# Design review: a nanobody against an auto-transporter adhesin head GIN domain-containing protein

The starting design was a 116-residue nanobody (VHH) that lay with its CDR2 along a strand of the target, an auto-transporter adhesin head GIN domain-containing protein. Nothing here was measured; all structures and outcomes are computed predictions.

Target sequence, possibly a single domain of the protein: MKIRIRGNSIRYRLDKADIATLEVQGKVEEETCIGAGALHFCIRARADIQQPAIRLEGTAVHLSIPAEQLQAWTGSNLTGFDAVITNPDGSVLKLLVEKDFKCLTERDEDESQAFDNPLNGHTC

Starting nanobody: EVQLVESGGGLVQPGRSLTLSCAASGFTSGLNFTGWYRQAPGKQRELVAAIWNSMTMWADSVKGRFTISRDNAKNSIYLQMNSLRPEDTALYYCAAGRTFSELAYWGQGTQVTVSS

Predicted starting complex, target first:
Amino acid sequence: MKIRIRGNSIRYRLDKADIATLEVQGKVEEETCIGAGALHFCIRARADIQQPAIRLEGTAVHLSIPAEQLQAWTGSNLTGFDAVITNPDGSVLKLLVEKDFKCLTERDEDESQAFDNPLNGHTC
Amino acid sequence: EVQLVESGGGLVQPGRSLTLSCAASGFTSGLNFTGWYRQAPGKQRELVAAIWNSMTMWADSVKGRFTISRDNAKNSIYLQMNSLRPEDTALYYCAAGRTFSELAYWGQGTQVTVSS
Repeated sequence: MKIRIRGNSIRYRLDKADIATLEVQGKVEEETCIGAGALHFCIRARADIQQPAIRLEGTAVHLSIPAEQLQAWTGSNLTGFDAVITNPDGSVLKLLVEKDFKCLTERDEDESQAFDNPLNGHTC
Repeated sequence: EVQLVESGGGLVQPGRSLTLSCAASGFTSGLNFTGWYRQAPGKQRELVAAIWNSMTMWADSVKGRFTISRDNAKNSIYLQMNSLRPEDTALYYCAAGRTFSELAYWGQGTQVTVSS
């Protein structure tokens, strides 16, 4: 999955393989090795919550989504969903989760969707 | 029994904006899913945007242009439609239910026509 962080905003982009993994295993993960450590991102379905929740544990970001809502989304034609989480200090974290089927074909892997198409530059 | 009444549709030029309203009346307790659907002539009804508890969902075709919101005090949901295109022409329905798959109530629909 692809992850973009910009201030208090996190965007997750899930390809077909990520969606399949999420449906079958109830979670999808991404790891980036950095020096002697690693940065982790996880999206997990949870049956015991009613609202999205996010935790930072060391270098791991755990996003939990209510299982019924996540299953409905993955099985639908809806491309994305968002949620807003208030941090303990009162600041707001914006979460955006999207299916990335169209962008995964030729351009996402070869050109990195650089600046070749100004009309496509308005994603979220 | 719950009744949903849509309003705010009309004829507009491409690039303009409209706000659709859906007023709910009756016993709405337990209706955690609310959404806007649309049906163009000759096409199947499609979900455009929805609120399910605290999650807002949307179709790719309206991303960045349409925003769904809820006013619990007025028992209403809204669809703000910006940068309207001819392909947005459809009958727009408000729907509500316990979940995405348990839609119990539908409005009669409001027509949106985007034409030069």

Residues are numbered sequentially along each chain, without an antibody numbering scheme.

The binder's Thr56 and Trp58 formed backbone-to-backbone hydrogen bonds with the target strand running from Thr79 to Asp82. Around this pairing, binder Met55, Met57 and Trp58 covered a largely hydrophobic surface that included target Ile65, Leu78, Phe81 and Leu96. Binder Trp52, along with Thr99 and Phe100 of CDR3, rested against the target helix bearing Glu68, Gln69 and Ala72. From the framework, Leu47 met target Leu78, Asp60 met target Thr79, and Lys63 formed a salt bridge with target Glu98 while lying close to the like-charged target Arg11.

Each variant was compared with the baseline, meaning the best design up to that point.

## N53H

Taken on its own, N53H was predicted to disfavor binding. Asn53, in the binder's CDR2, only grazed target Gln50 and Gln69, and histidine did the same. The contacts therefore did not explain the loss. The starting design remained the baseline.

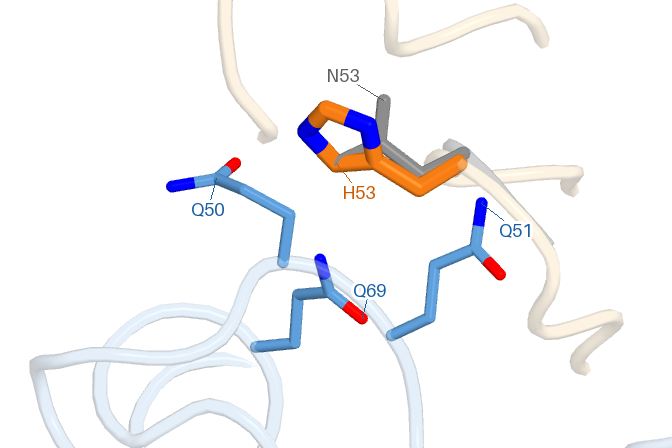
N53H near target Gln50, Gln51 and Gln69, with the old side chain in gray, the new one in orange and target residues in blue. Dashes in these pictures mark polar contacts in a single prediction; the discussion ignores those that don't recur across predictions.

## T56H

With T56H, predicted binding went up. Threonine and histidine at this CDR2 position both paired with target Asp82 through the backbone, while elsewhere binder Phe100 gained contact with target Ser76. Histidine may be a better neighbor for an acidic side chain, although no direct interaction of that kind appeared. T56H was carried forward into the baseline.

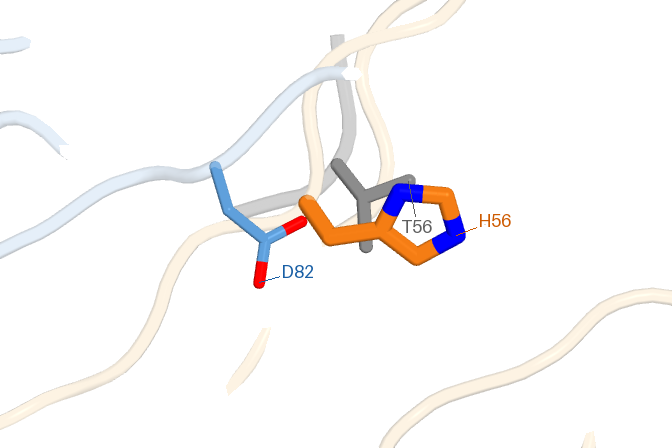
T56H beside target Asp82.

## T99S

Modelled affinity for T99S was essentially unaltered. In the baseline, Thr99 of CDR3 made only glancing contact with target Glu68, as did the serine that replaced it. The change kept the hydroxyl and removed a methyl group that apparently contributed little. The baseline kept Thr99.

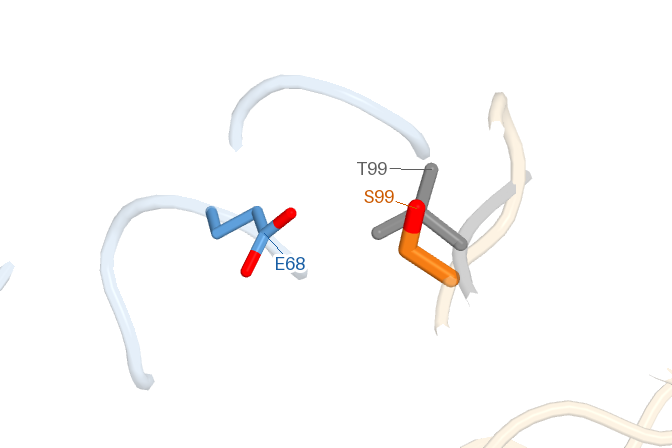
T99S beside target Glu68.

## W52Q

The affinity predicted for W52Q trailed that of the baseline. Trp52 of CDR2 had spread across Glu68, Gln69 and Ala72 of the target helix, whereas glutamine lay against Gln69 alone. A broad indole ring can span neighboring turns of a helix, and the narrower, more polar side chain probably left too much of that surface uncovered. The change was dropped.

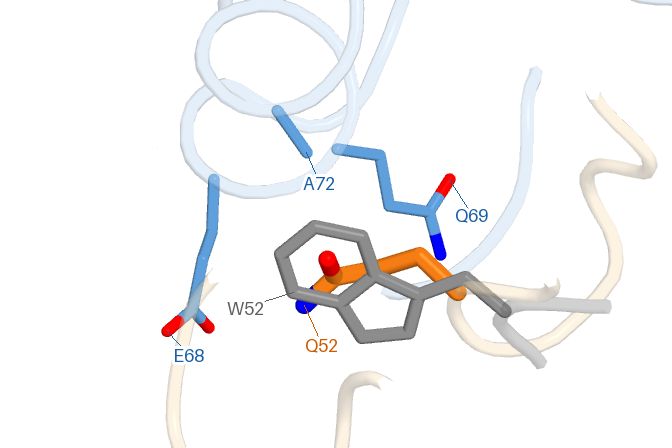
W52Q with target Glu68, Gln69 and Ala72.

## N53L

On its own, N53L appeared roughly binding-neutral in the prediction. Binder Asn53 had brushed target Gln50, Gln51 and Gln69, and leucine kept light contact with Gln50 and Gln69. The neighboring binder Ser54 lost a hydrogen bond to target Gln51, which suggests that this bond was either worth little or offset by the leucine. Asn53 stayed in the baseline.

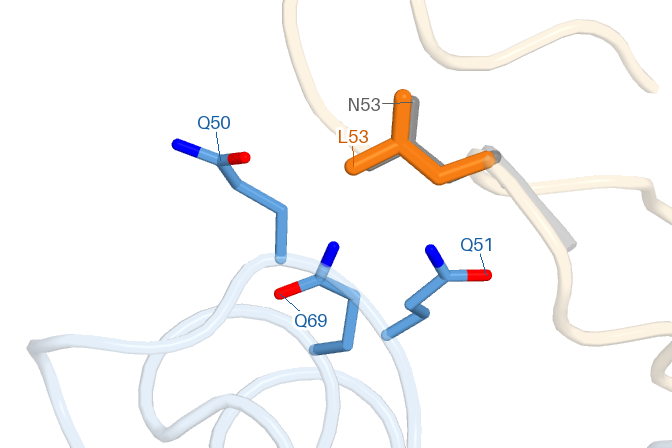
N53L with target Gln50, Gln51 and Gln69.

## R98E

Predicted binding went down sharply with R98E. Neither arginine nor glutamate at this CDR3 position held a consistent contact with the target. Elsewhere, binder Asn53 gained a hydrogen bond to the backbone of target Gln50, while binder Asp60 and Phe100 lost their packing against target Thr79 and Ser76, respectively.

Charge offers a plausible reading. Target Glu68 lay nearby, and turning a positive side chain negative could replace attraction with repulsion even without direct contact. Arg98 was retained.

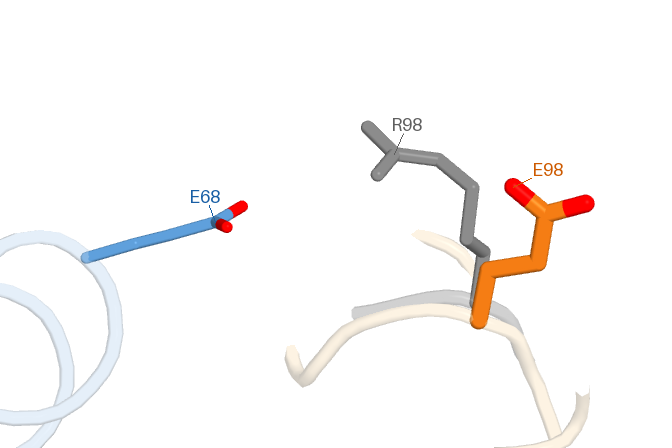
R98E with target Glu68.

## W58V

Computed affinity for W58V was severely compromised. Trp58 of CDR2 had paired its backbone with target Thr79 and Gly80 and had lain against Gly80, Phe81, Asp82 and Leu96. With valine, the nanobody could not be placed reliably on the target, so no new contacts could be assigned. The small, branched side chain presumably could not replace the ring's broad coverage. The baseline kept Trp58.

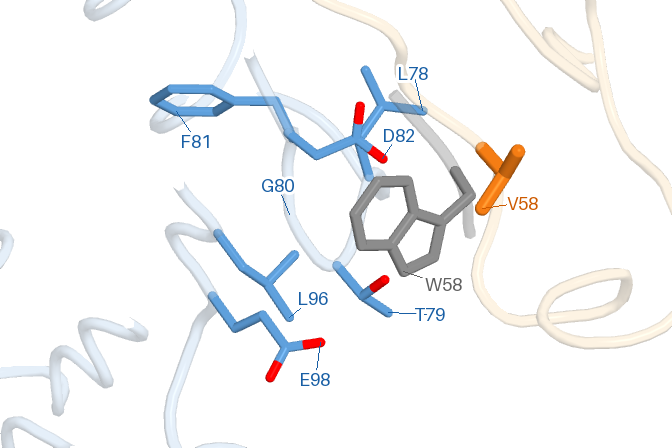
W58V among target Leu78, Thr79, Gly80, Phe81, Asp82, Leu96 and Glu98.

## M57I

The affinity expected from M57I fell far short of the baseline's. Met57 of CDR2 had nestled against target Leu78 and Phe81, but the isoleucine variant yielded no trustworthy bound arrangement. Both residues are hydrophobic and similar in size, so shape was the likelier issue: methionine is slender and flexible, while isoleucine branches right beside the backbone. The change was not adopted.

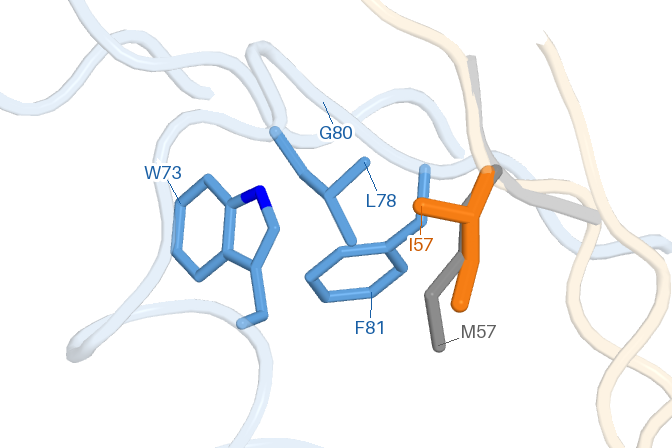
M57I among target Trp73, Leu78, Gly80 and Phe81.

## F100L

Taken alone, F100L was predicted to favor binding. Phe100 of CDR3 had rested on target Ala72 and Ser76, whereas leucine only skimmed Ser76 and Leu78. Lighter contact does not by itself explain a gain, though the smaller hydrophobic side chain may have been easier to accommodate beside this target loop. F100L was carried forward, making T56H/F100L the baseline.

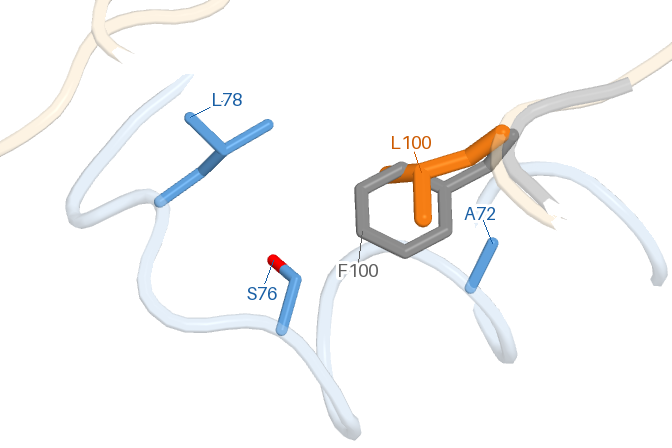
F100L with target Ala72, Ser76 and Leu78.

## A59W

With A59W, modelled binding dropped steeply. Ala59 of CDR2 had lightly touched target Asn77, Leu78 and Thr79, while tryptophan settled against Asn77 alone. This position lies between binder Trp58 and Asp60, both of which engaged target Thr79, so a bulky ring may have hindered the close approach of the chains. Ala59 was kept.

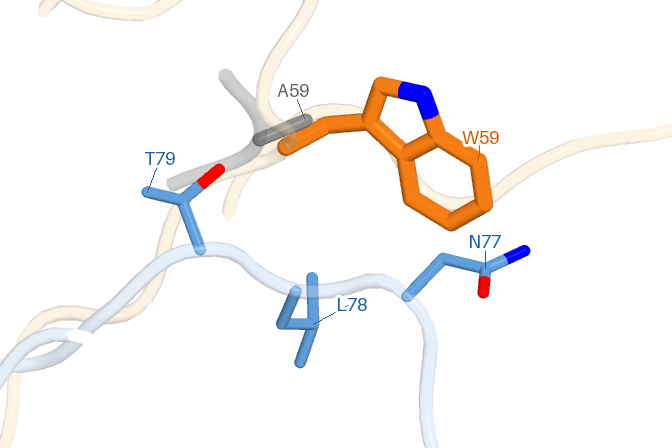
A59W with target Asn77, Leu78 and Thr79.

## M57D

Predicted affinity for M57D was heavily compromised. Binder Met57 had sat against target Leu78 and Phe81, and with aspartate there was no dependable model of the complex to inspect. A short, charged side chain would be expected to suit that site poorly, since it would have to shed water beside nonpolar groups that offer nothing in return. The baseline was unchanged.

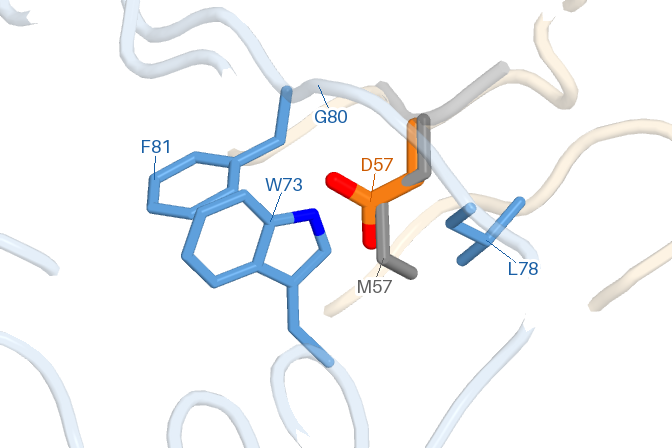
M57D among target Trp73, Leu78, Gly80 and Phe81.

## H56R

The affinity computed for H56R exceeded that of the baseline. Binder His56 had engaged target Asp82 only through the backbone. Arginine kept that pairing, lay against Asp82 and formed a salt bridge with it. The long, positive side chain thus appeared to complement the acid well enough to outweigh the loss of a backbone hydrogen bond from binder Asp60 to target Thr79. The change was carried forward, and the baseline became T56R/F100L relative to the start.

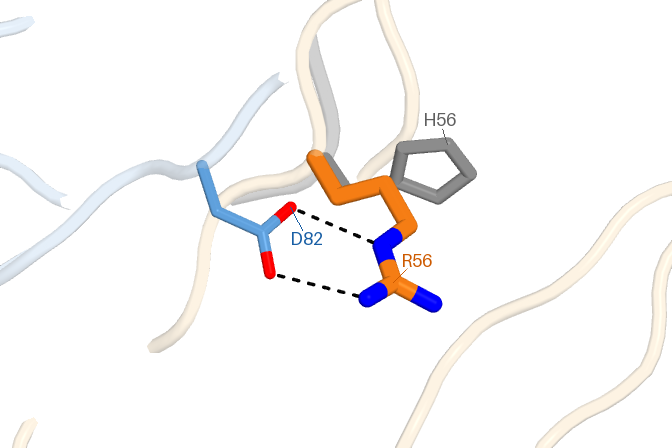
H56R beside target Asp82.

## R56N

By itself, R56N was predicted to disfavor binding strongly. Asparagine preserved the binder's backbone pairing with target Asp82 but gave up arginine's salt bridge and packing. The backbone hydrogen bond from binder Asp60 to target Thr79 returned without making up the difference. This supported the inference that arginine's advantage came from its side chain meeting Asp82. Arg56 stayed.

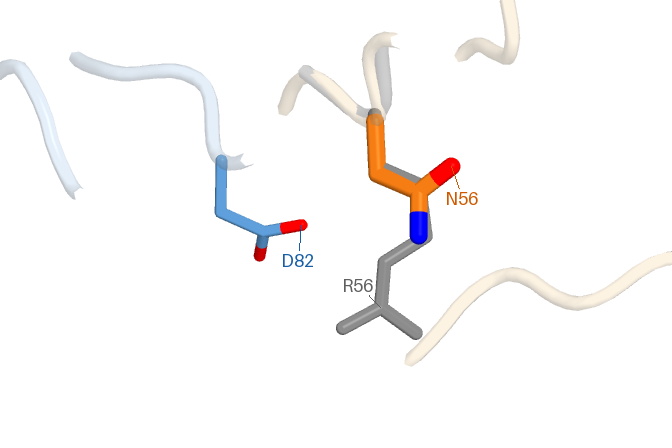
R56N beside target Asp82.

## W58L

Computed binding went down a long way with W58L. Leucine kept the backbone pairing with target Thr79 but lost the pairing with Gly80, along with the tryptophan's packing against Gly80, Phe81, Asp82 and Leu96. Binder Trp52 also lost a backbone hydrogen bond to target Gln69. Hydrophobic character alone seemed insufficient, and the large ring may have helped seat the rest of CDR2. The change was discarded.

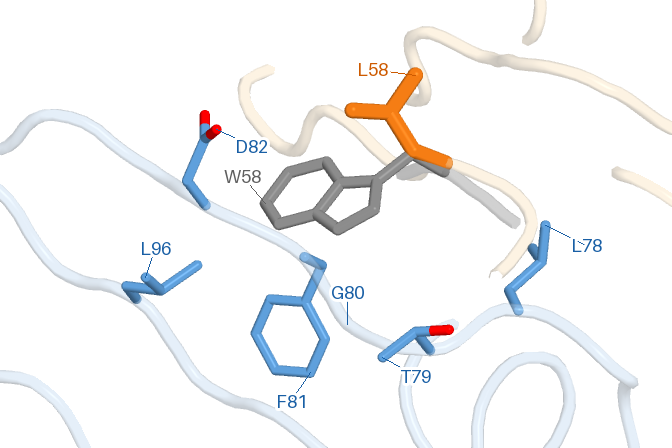
W58L among target Leu78, Thr79, Gly80, Phe81, Asp82 and Leu96.

## W58H

Modelled affinity for W58H was greatly compromised. Of the contacts made by binder Trp58, histidine retained only the backbone pairing with target Thr79, and the bond from binder Trp52 to target Gln69 again disappeared. A smaller, more polar aromatic ring was thus no substitute. Together with valine and leucine, it pointed to a need for the indole's broad, flat surface. Trp58 remained in place.

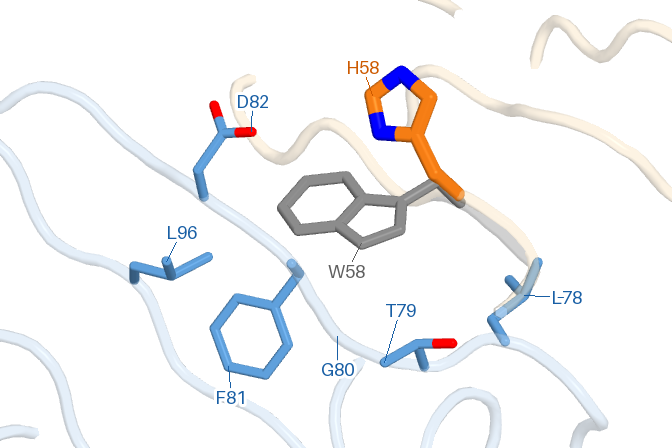
W58H among target Leu78, Thr79, Gly80, Phe81, Asp82 and Leu96.

## S54N

The affinity predicted for S54N roughly equaled that of the baseline. Ser54 of CDR2 made faint contact with target Gln51, Pro52, Asp82 and Ala83, and asparagine extended this to Val84 without forming anything firmer. Either small polar residue seemed acceptable at this loosely engaged position. The baseline kept Ser54.

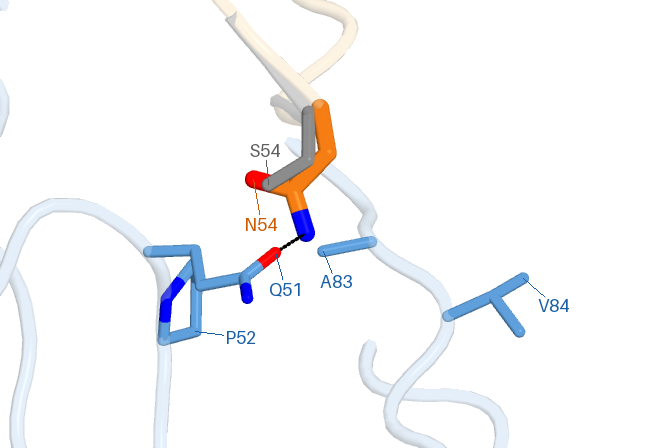
S54N with target Gln51, Pro52, Ala83 and Val84.

## M57H

Taken on its own, M57H was predicted to weaken binding greatly. Histidine kept methionine's contacts with target Leu78 and Phe81, reached Trp73 and formed a hydrogen bond to Gln69. Binder Asn53 gained packing against target Gln50 and a hydrogen bond to Gln69, and binder Met55 reached target Pro66. Meanwhile, binder Asp60 lost its packing against target Thr79.

These mostly added contacts did not account for the outcome. One possibility is that burying a rigid, polar ring in a site suited to a flexible, nonpolar chain cost more than the new interactions returned. Met57 was retained.

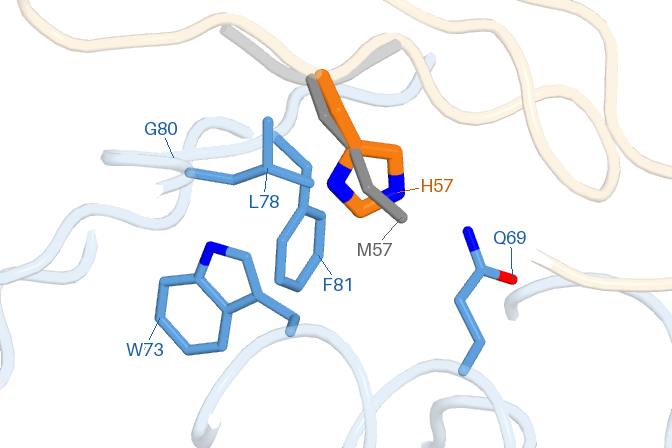
M57H among target Gln69, Trp73, Leu78, Gly80 and Phe81.

## The final design: T56R/F100L

The best design overall had this sequence: EVQLVESGGGLVQPGRSLTLSCAASGFTSGLNFTGWYRQAPGKQRELVAAIWNSMRMWADSVKGRFTISRDNAKNSIYLQMNSLRPEDTALYYCAAGRTLSELAYWGQGTQVTVSS

It carried T56R, reached by way of histidine, and F100L. It was predicted to bind far better than the starting design, and its interface was modelled with confidence. In that model, binder Arg98 formed a salt bridge with target Glu68, consistent with the charge explanation for R98E.

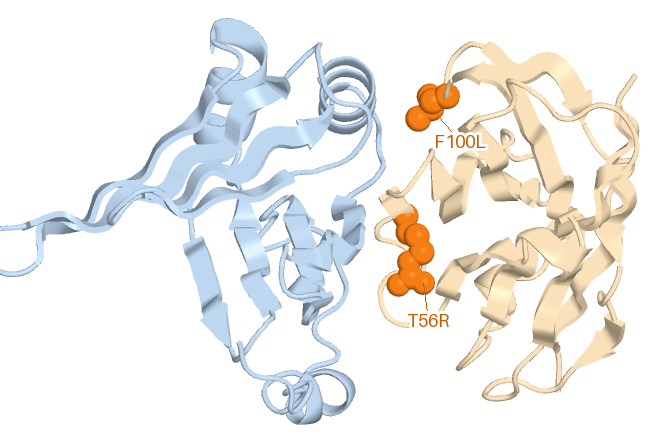
The whole final complex, with the target in pale blue, the binder in pale orange and the side chains changed by T56R/F100L as orange spheres.

## What this target wants from a binder

The predictions favored a CDR2 that pairs its backbone with target Thr79, Gly80 and Asp82 and covers the adjoining hydrophobic surface. In the binder, that meant tryptophan at 58 for breadth, methionine at 57 for a flexible nonpolar fit, and tryptophan at 52 across the target helix. They also favored arginines at binder positions 56 and 98, opposite target Asp82 and Glu68. Leucine was preferred to phenylalanine at binder position 100, for reasons the contacts left unclear. Binder Leu47, Met55, Asp60 and Lys63 also contacted the target but were never varied, so their preferences remain unknown.

Among binder changes, N53L, S54N and T99S made little predicted difference, whereas N53H and W52Q were unfavorable. The predictions argued most strongly against smaller side chains at 58, branched or polar ones at 57, a bulky ring at 59, a negative charge at 98, and giving up the salt bridge at 56.